A lone tryptophan sits on a helix at the heart of this binding site, with a methionine and a phenylalanine for company and charged side chains around them. The target is a bacterial DUF433 domain-containing protein, and the binder is a nanobody.

The target sequence: MSDRNIITIEPDKRAGKPCIRQMRITVYDVLAWLAAGMSHAEIVDDFPELTETDIRACLEFAADRNIL

The starting nanobody: QVQLQESGGGLVQAGGSLRLSCTTSGFTSDDYTISWFRQAPGEEREFVGAIQLAIGRIDYADSVEGRFTISRDNAKNTFYLQMNSLKTEDTAVYYCARSGPVVPRTPRLPLYDVWGQGTQVTVSS

A model of the two together, with the target as the first chain:
């Protein structure tokens, strides 16, 4: 399961928010784009350094934080 | 209260230059992006460019790339749109807008939560 290694947390990057790999794009950035109605394909077209796996890792991270 | 205010619009001849300012006030976080949009009469708002400080990226629409430059004055919380080689089709009301810290190059309007009042730019032939 390599998608557990996709999300990183570093205290000096984006104020410690969870980021994708070594990038400065956070989980919350991706969630905001999805909430604004962007498809995965549209996101990857605009940020070609991102993959479908990266987007799914953001969703999985968010889903794990909401476990009751 | 978070506010944006544009200034520097006016009348200029084609081929001329103009610099717009977007002054920020009431911001409690610096985790945001400032974007420039424009709207000609009877048309939808059109993306012009964005300065995305969080990722070190500045984006421009194809129609203005090479002619327009976005910059920031850190000391004054002011963002600039330098417009060179102006054309009559650049005539529009120009807006600055705030969004979350990273936005796609093809931005969606719901991503933007604060808008300025707009400043008119008119380019005469």
């Amino acid at each position: 399961m390599s998608d557990r290694n996709i999300i990183t947390i570093e205290p000096d990057k984006r104020a410690g928010k969870p980021c994708i790999r070594q990038m400065r794009i956070t989980v919350y950035d991706v969630l905001a784009w999805l909430a604004a109605g962007m498809s995965h394909a549209e996101i990857v077209d605009d940020f070609p350094e991102l993959t479908e796996t990266d987007i799914r890792a953001c969703l999985e991270f968010a889903a794990d934080r909401n476990i009751l | 209260q978070v506010q944006l205010q544009e200034s520097g619009g006016g009348l200029v001849q084609a081929g001329g230059s103009l610099r717009l300012s977007c002054t920020t006030s009431g911001f409690t976080s610096d985790d945001y992006t400032i974007s420039w949009f424009r709207q000609a009469p009877g048309e939808e708002r059109e993306f012009v460019g964005a300065i995305q400080l969080a990722i070190g990226r500045i984006d421009y629409a194809d129609s203005v790339e090479g002619r327009f430059t976005i910059s920031r004055d850190n000391a004054k919380n002011t963002f600039y749109l330098q417009m060179n080689s102006l054309k009559t089709e650049d005539t529009a009301v120009y807006y600055c807008a705030r969004s979350g810290p990273v936005v796609p190059r093809t931005p969606r309007l719901p991503l933007y939560d604060v808008w300025g009042q707009g400043t008119q730019v008119t380019v005469s032939s």

Numbering runs sequentially along each chain, with no antibody scheme. The tryptophan is target W33, and the binder's CDR3 loop meets it with V102, P104 and L111. In CDR1, D31 pairs with target R14 and K17, while CDR2 reaches target R14, R24 and F47.

Every structure and outcome here is computed, and none is measured. Each variant edits the binder and is compared with the parent, the best design up to that point.

## Variant 1: R105K

We begin in CDR3 with R105K, and predicted affinity is essentially unchanged. Arginine only grazes target D46, as does lysine, which keeps the positive charge. The starting design remains the parent.

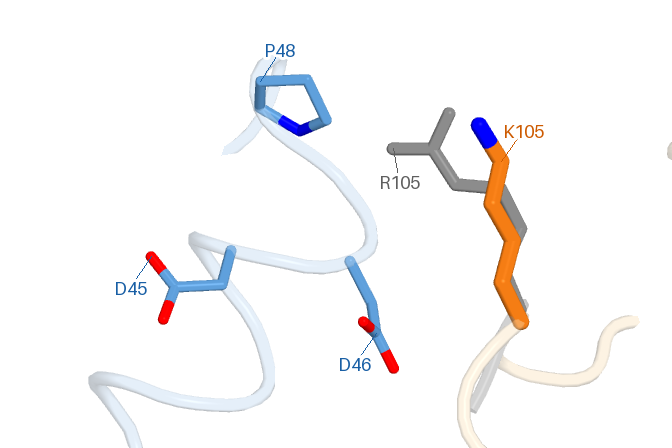
R105K beside target D45, D46 and P48, with the old side chain in gray, the new one in orange and target residues in blue. The close-ups each come from a single predicted structure, whose polar contacts are dashed; only those that persist from model to model count as bonds in the text.

## Variant 2: G100S

G100S, also in CDR3, is predicted to bind better and is carried forward. Glycine has no stable partner, and serine just brushes target A32. Meanwhile, binder P101 loses its packing against target R14, and binder P104 against target W33. These contacts do not explain the gain.

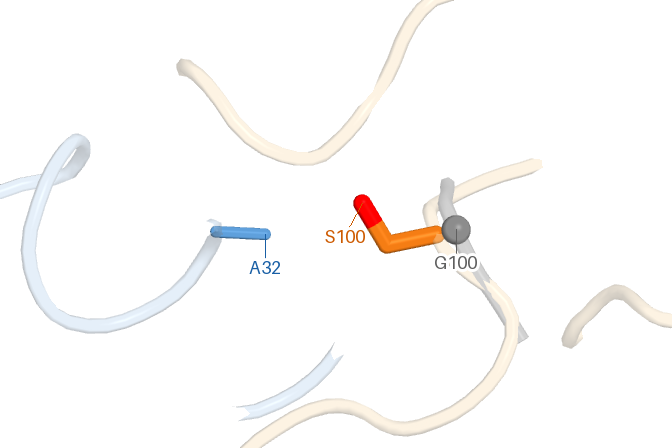
G100S beside target A32.

## Variant 3: Q52L

With Q52L in CDR2, predicted affinity increases sharply, giving us a new parent. Glutamine makes no lasting contact, whereas leucine lightly touches target F47.

More changes elsewhere. Binder I55 moves from target R24 to F47, binder R57 gains a hydrogen bond to the backbone of target D46, and binder D31 packs against target R14. Binder V102 gives up its backbone hydrogen bond to target W33, and binder P104 its packing against target D46. The benefit may come from this resettling more than from the leucine's own contact.

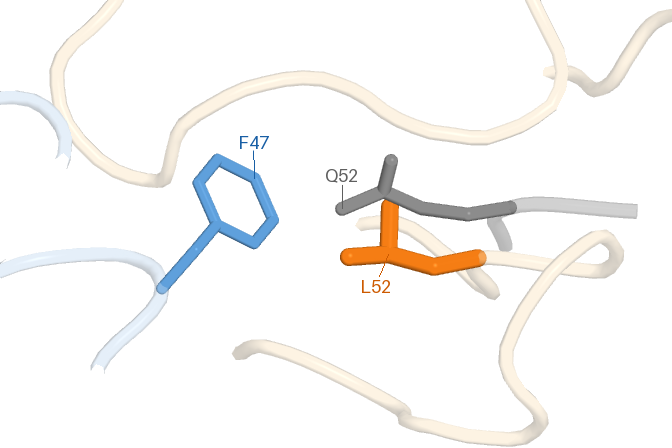
Q52L beside target F47.

## Variant 4: L52N, S100G, P101L, V103T

L52N in CDR2, with S100G, P101L and V103T in CDR3, is predicted to stabilize the complex. All four are carried forward, replacing both earlier edits.

At position 101, proline rests against target R14, while leucine lies against D29 and A32 on the target helix, where a small alanine plausibly leaves room for it. Binder N52 loses the light touch on target F47. Binder S100, which in the parent now hydrogen-bonds to target R14 and D29, becomes a glycine that only skims R14. Binder T103, like the valine before it, grazes target W33 and F47.

Target R24 gains a salt bridge from binder D31 and packing from binder I55, which let go of target K17 and F47 respectively. The backbone of binder V102 bonds to target D29, and binder D59 no longer sits near the like charge of target D46. Since the edits arrive together, none can take the credit alone.

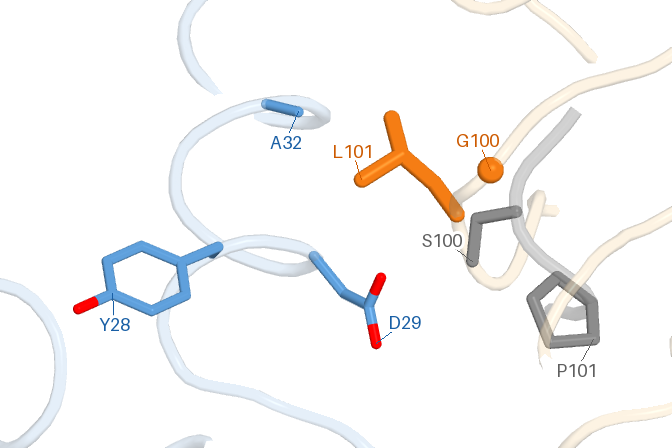
P101L and S100G near target Y28, D29 and A32, with the old binder laid onto the new pose.

## Variant 5: G100S

G100S, applied to this parent, is level by the score and is not kept. Glycine and serine both merely skim target R14. The same edit helped earlier, so its value appears to depend on the surrounding sequence.

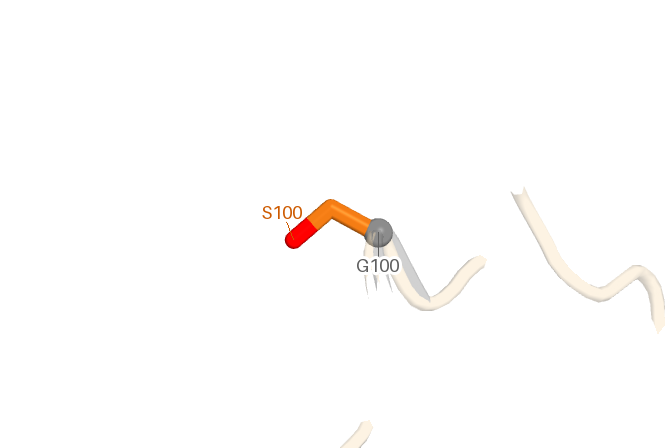
G100S, with no target residue close enough to be drawn.

## Variant 6: D31Y

D31Y in CDR1 is predicted to bind worse, so aspartate stays. Tyrosine still packs against target R14, but the salt bridges to target R14 and R24 are gone, and binder P104 slips off target W33. A neutral ring seems a poor substitute for a negative charge beside these arginines.

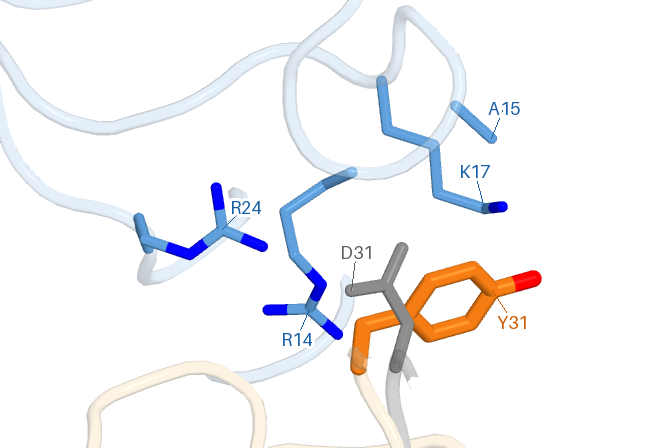
D31Y among target R14, A15, K17 and R24.

## Variant 7: D31R, I55V, R105F, L111G

Combining D31R, I55V, R105F and L111G makes the nanobody far less likely to bind, by the model, and the parent stands. The variant cannot be placed reliably on the target, so we have only the old contacts to reason from.

D31R would put a positive charge beside target R14 and R24, and L111G removes the side chain covering target A32, W33 and A36. I55V shortens a residue resting on target R24, while R105F changes one lying against target D46. Repulsion and lost packing are plausible causes, but we cannot separate them.

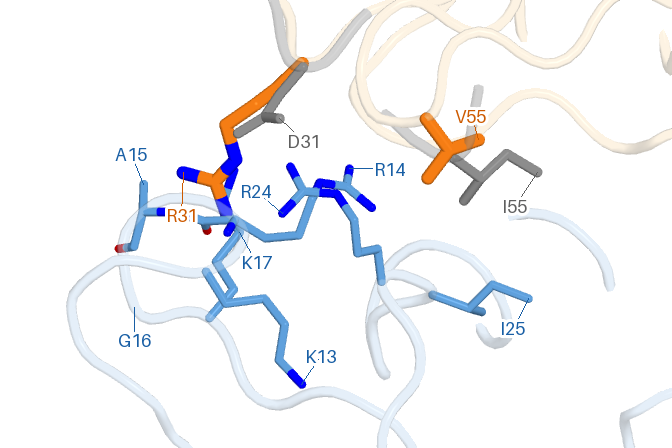
D31R and I55V near target R14, K17 and R24, with the variant laid onto the parent's pose.

## Variant 8: V102I

V102I in CDR3 is predicted to bind about as well as the parent, which keeps its valine. Both residues pack against target D29, W33 and F47 and make backbone hydrogen bonds to D29 and W33. Isoleucine also reaches target R14 and I25, while binder P104 loses its packing on target W33. There seems to be room for an extra carbon, with no net reward.

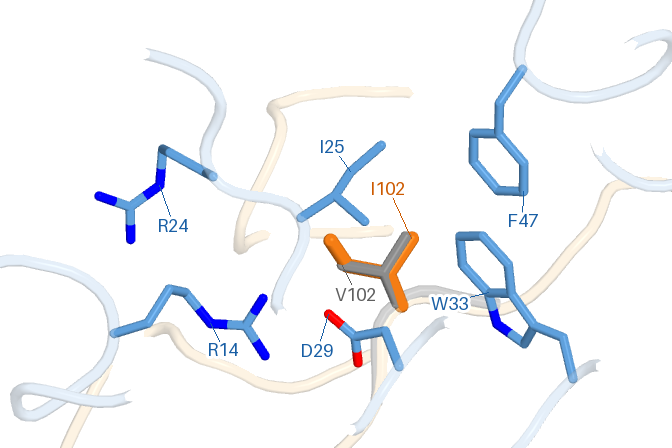
V102I among target R14, I25, D29, W33 and F47.

## Variant 9: R105K

R105K, on the current parent, leaves predicted affinity about where it was and is set aside. Lysine loses arginine's packing against target D46 but retains the backbone hydrogen bond to it, which needs no particular side chain.

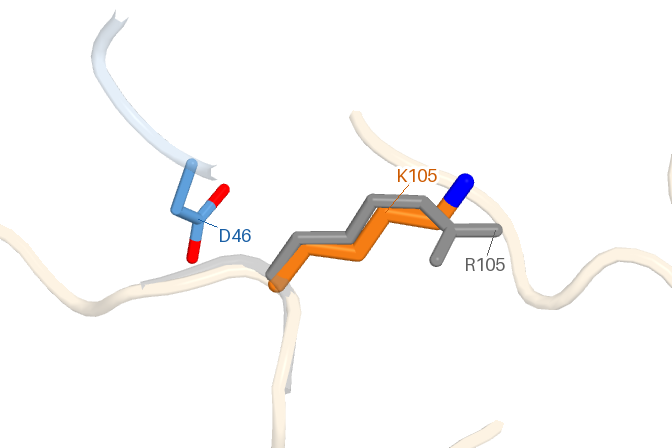
R105K beside target D46.

## Variant 10: G100E

G100E is predicted neither to stabilize nor to destabilize the complex, and glycine stays. We might expect glutamate to pair with target R14, but it only brushes that residue, as glycine does. Binder P104 loses its packing against target W33 at no evident cost.

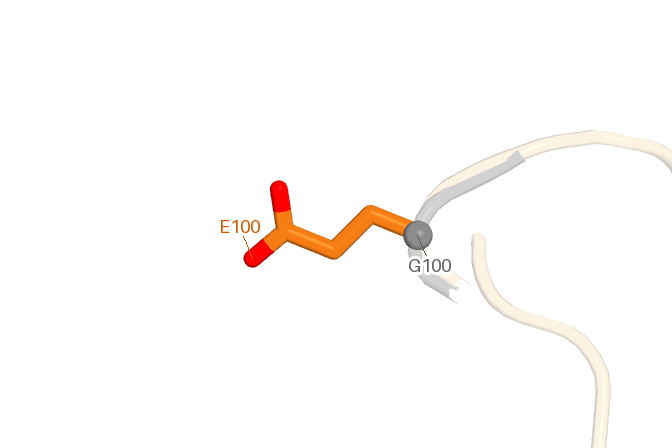
G100E, with no target residue near enough to appear.

## Variant 11: P104A

With P104A in CDR3, predicted affinity decreases, and proline is retained. Proline packs against target W33 and M38; alanine keeps M38 but trades W33 for target D46. Over in CDR2, binder R57 loses its salt bridge to D46.

Other variants shed that W33 contact without penalty, so it is unlikely to be the whole explanation. Proline restricts the backbone, and may hold the loop in a shape that supports neighboring contacts.

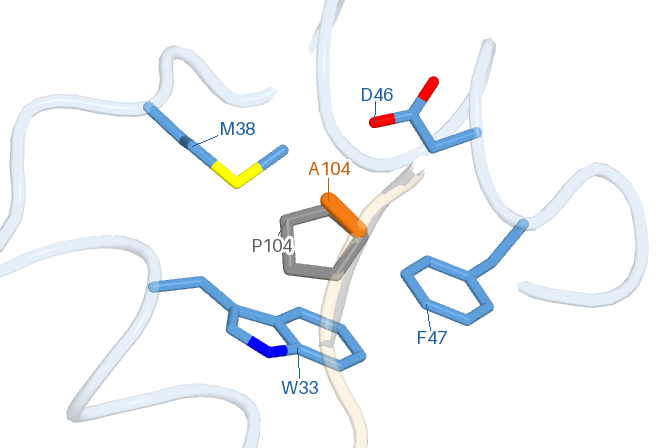
P104A among target W33, M38, D46 and F47.

## Variant 12: G100H

G100H is on a par with the parent by the score and is not adopted. Histidine, like glycine, makes only glancing contact with target R14. Serine, glutamate and histidine all behave alike in this parent, suggesting that the side chain lies largely outside the interface.

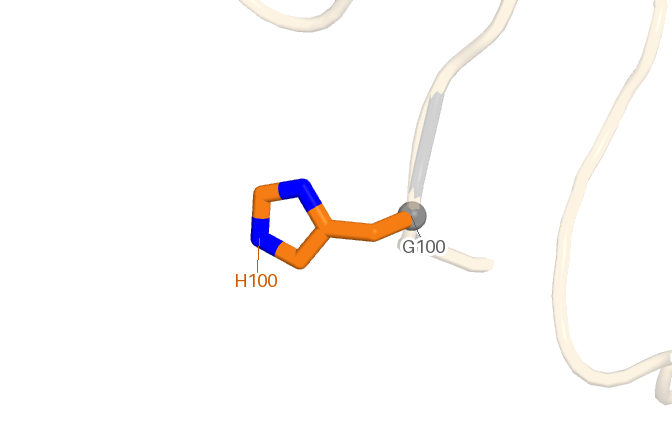
G100H, with no target residue within drawing distance.

## Variant 13: A54Q

A54Q in CDR2 makes little difference to predicted affinity, so alanine stays. Either residue packs against target R14 and hydrogen-bonds through the backbone to target R24. Binder D31 exchanges its salt bridge with target R24 for one with K17, and binder P104 comes off target W33. The longer side chain finds no new partner of its own.

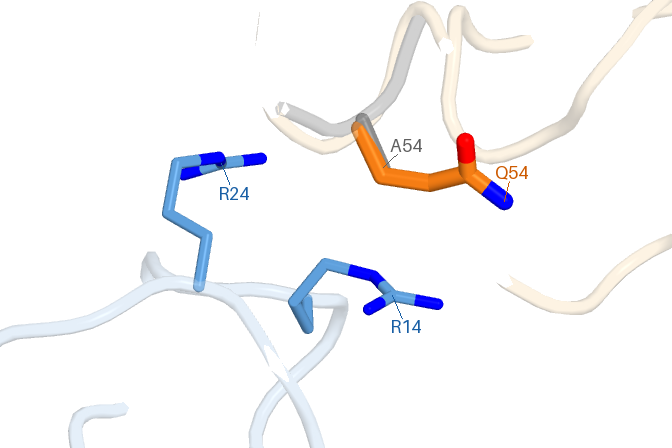
A54Q beside target R14 and R24.

## Variant 14: V102K

V102K is predicted to destabilize the complex severely and is dropped. Valine nestles against target D29, W33 and F47, whereas the lysine variant yields no trustworthy arrangement of the two proteins. Since isoleucine is tolerated, the likely trouble is burying a long, charged side chain against aromatic rings, even with an aspartate nearby.

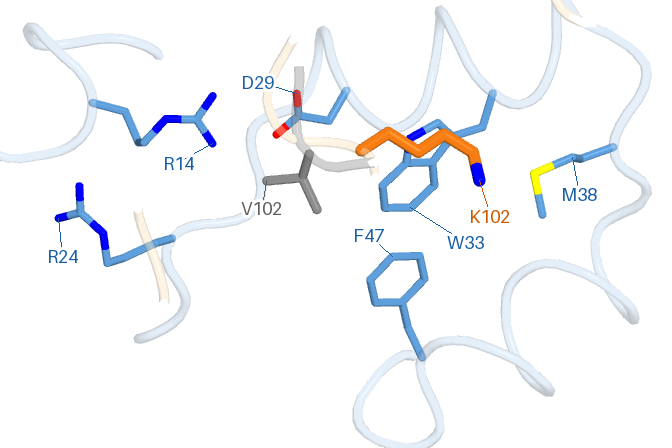
V102K near target D29, W33 and F47, with the variant laid onto the parent's pose.

## Variant 15: P104V

P104V is far inferior by the score, and the parent is unchanged. Valine keeps proline's contacts with target W33 and M38 and adds target D46 and F47, yet binder R57 again loses its salt bridge to D46. Touching more of the target is no guarantee of a better fit. Perhaps a branched side chain disturbs a loop shape that proline supports.

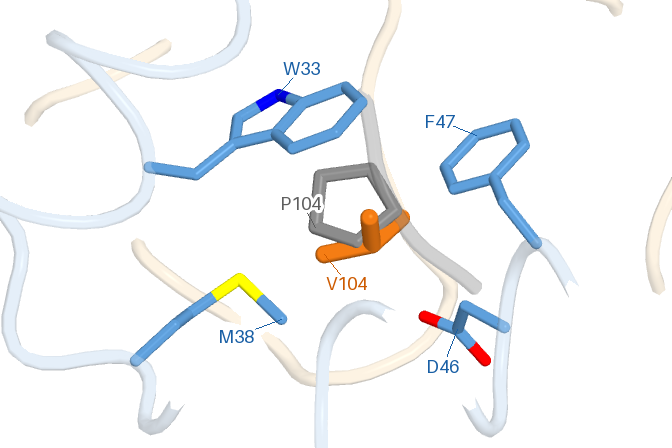
P104V among target W33, M38, D46 and F47.

## Variant 16: D31H, R57D, G100L, L101I

Together, D31H, R57D, G100L and L101I give a variant predicted to bind much worse, and none is kept. Binder H31 only grazes target R14, A15 and R24, without aspartate's salt bridges. R57D gives up the bonds to target D46 and the packing against target F47.

Binder I101 keeps target A32 but loses D29, and binder L100 skims target R14 as glycine does. Binder P104 shifts from target W33 to D46. The lost charge pairs are a reasonable suspect, though no edit is isolated.

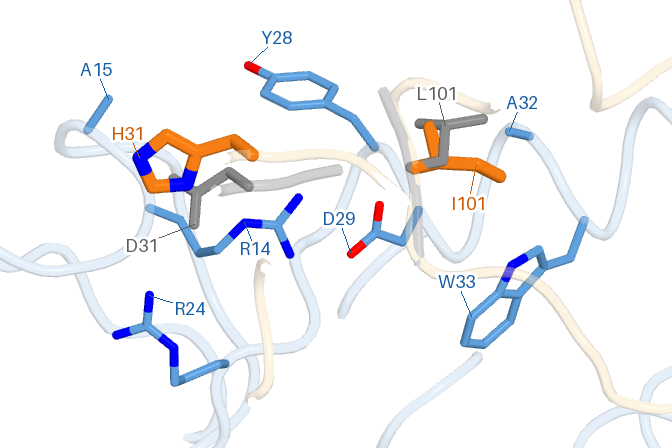
L101I and D31H near target R14, R24, D29 and A32.

## Variant 17: P104R

With P104R, predicted affinity decreases steeply, so proline stays. Arginine leaves target W33 and M38 to pack against target D46 and F47 and hydrogen-bond to the D46 backbone. Binder R57 loses its hold on those same residues, suggesting that the new arginine displaces it. Fresh packing of binder T106 against target M38 does not make up the loss.

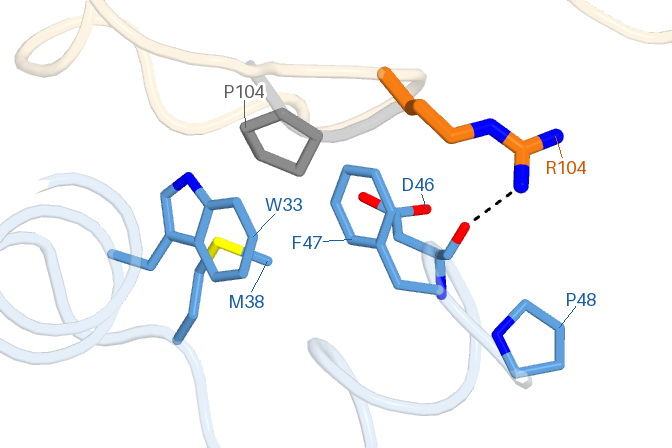
P104R among target W33, M38, D46 and F47.

## The best design and what the target wants

The best design is variant 4, predicted to bind far better than the starting nanobody. Its net edits are Q52N, P101L and V103T.

Its sequence: QVQLQESGGGLVQAGGSLRLSCTTSGFTSDDYTISWFRQAPGEEREFVGAINLAIGRIDYADSVEGRFTISRDNAKNTFYLQMNSLKTEDTAVYYCARSGLVTPRTPRLPLYDVWGQGTQVTVSS

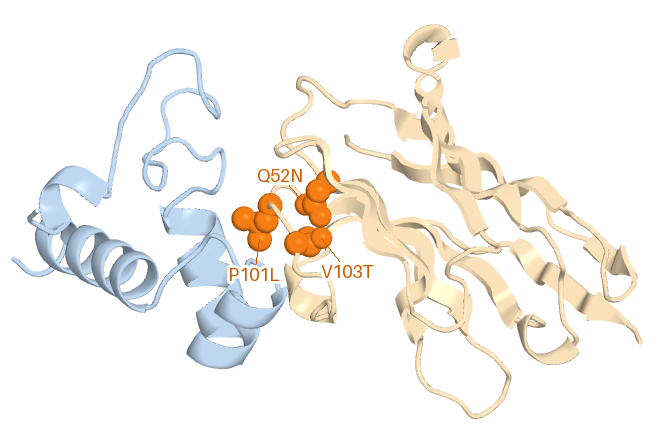
The whole final complex, with the target in pale blue, the binder in pale orange and side chains that differ from the start as orange spheres.

The final interface is modelled with confidence, and the predictions favor a hydrophobic CDR3 surface around target W33. That means valine or isoleucine at binder position 102, against W33 and F47, and proline at 104, against W33 and M38. Binder L101 and L111 cover the helix around target A32, although neither is tested alone.

Around that center, the predictions favor complementary charges: binder D31 with target R14 and R24, and binder R57 with target D46. Binder R108 also pairs with target E42, but is never edited. Binder positions 54, 100 and 105 tolerate the single edits tried on this design, without improving on it.

By the model, the things to avoid are lysine at binder position 102, replacing the proline at 104, and giving up the negative charge at 31. Edits that cost binder R57 its salt bridge also fare poorly, even when they add contacts of their own.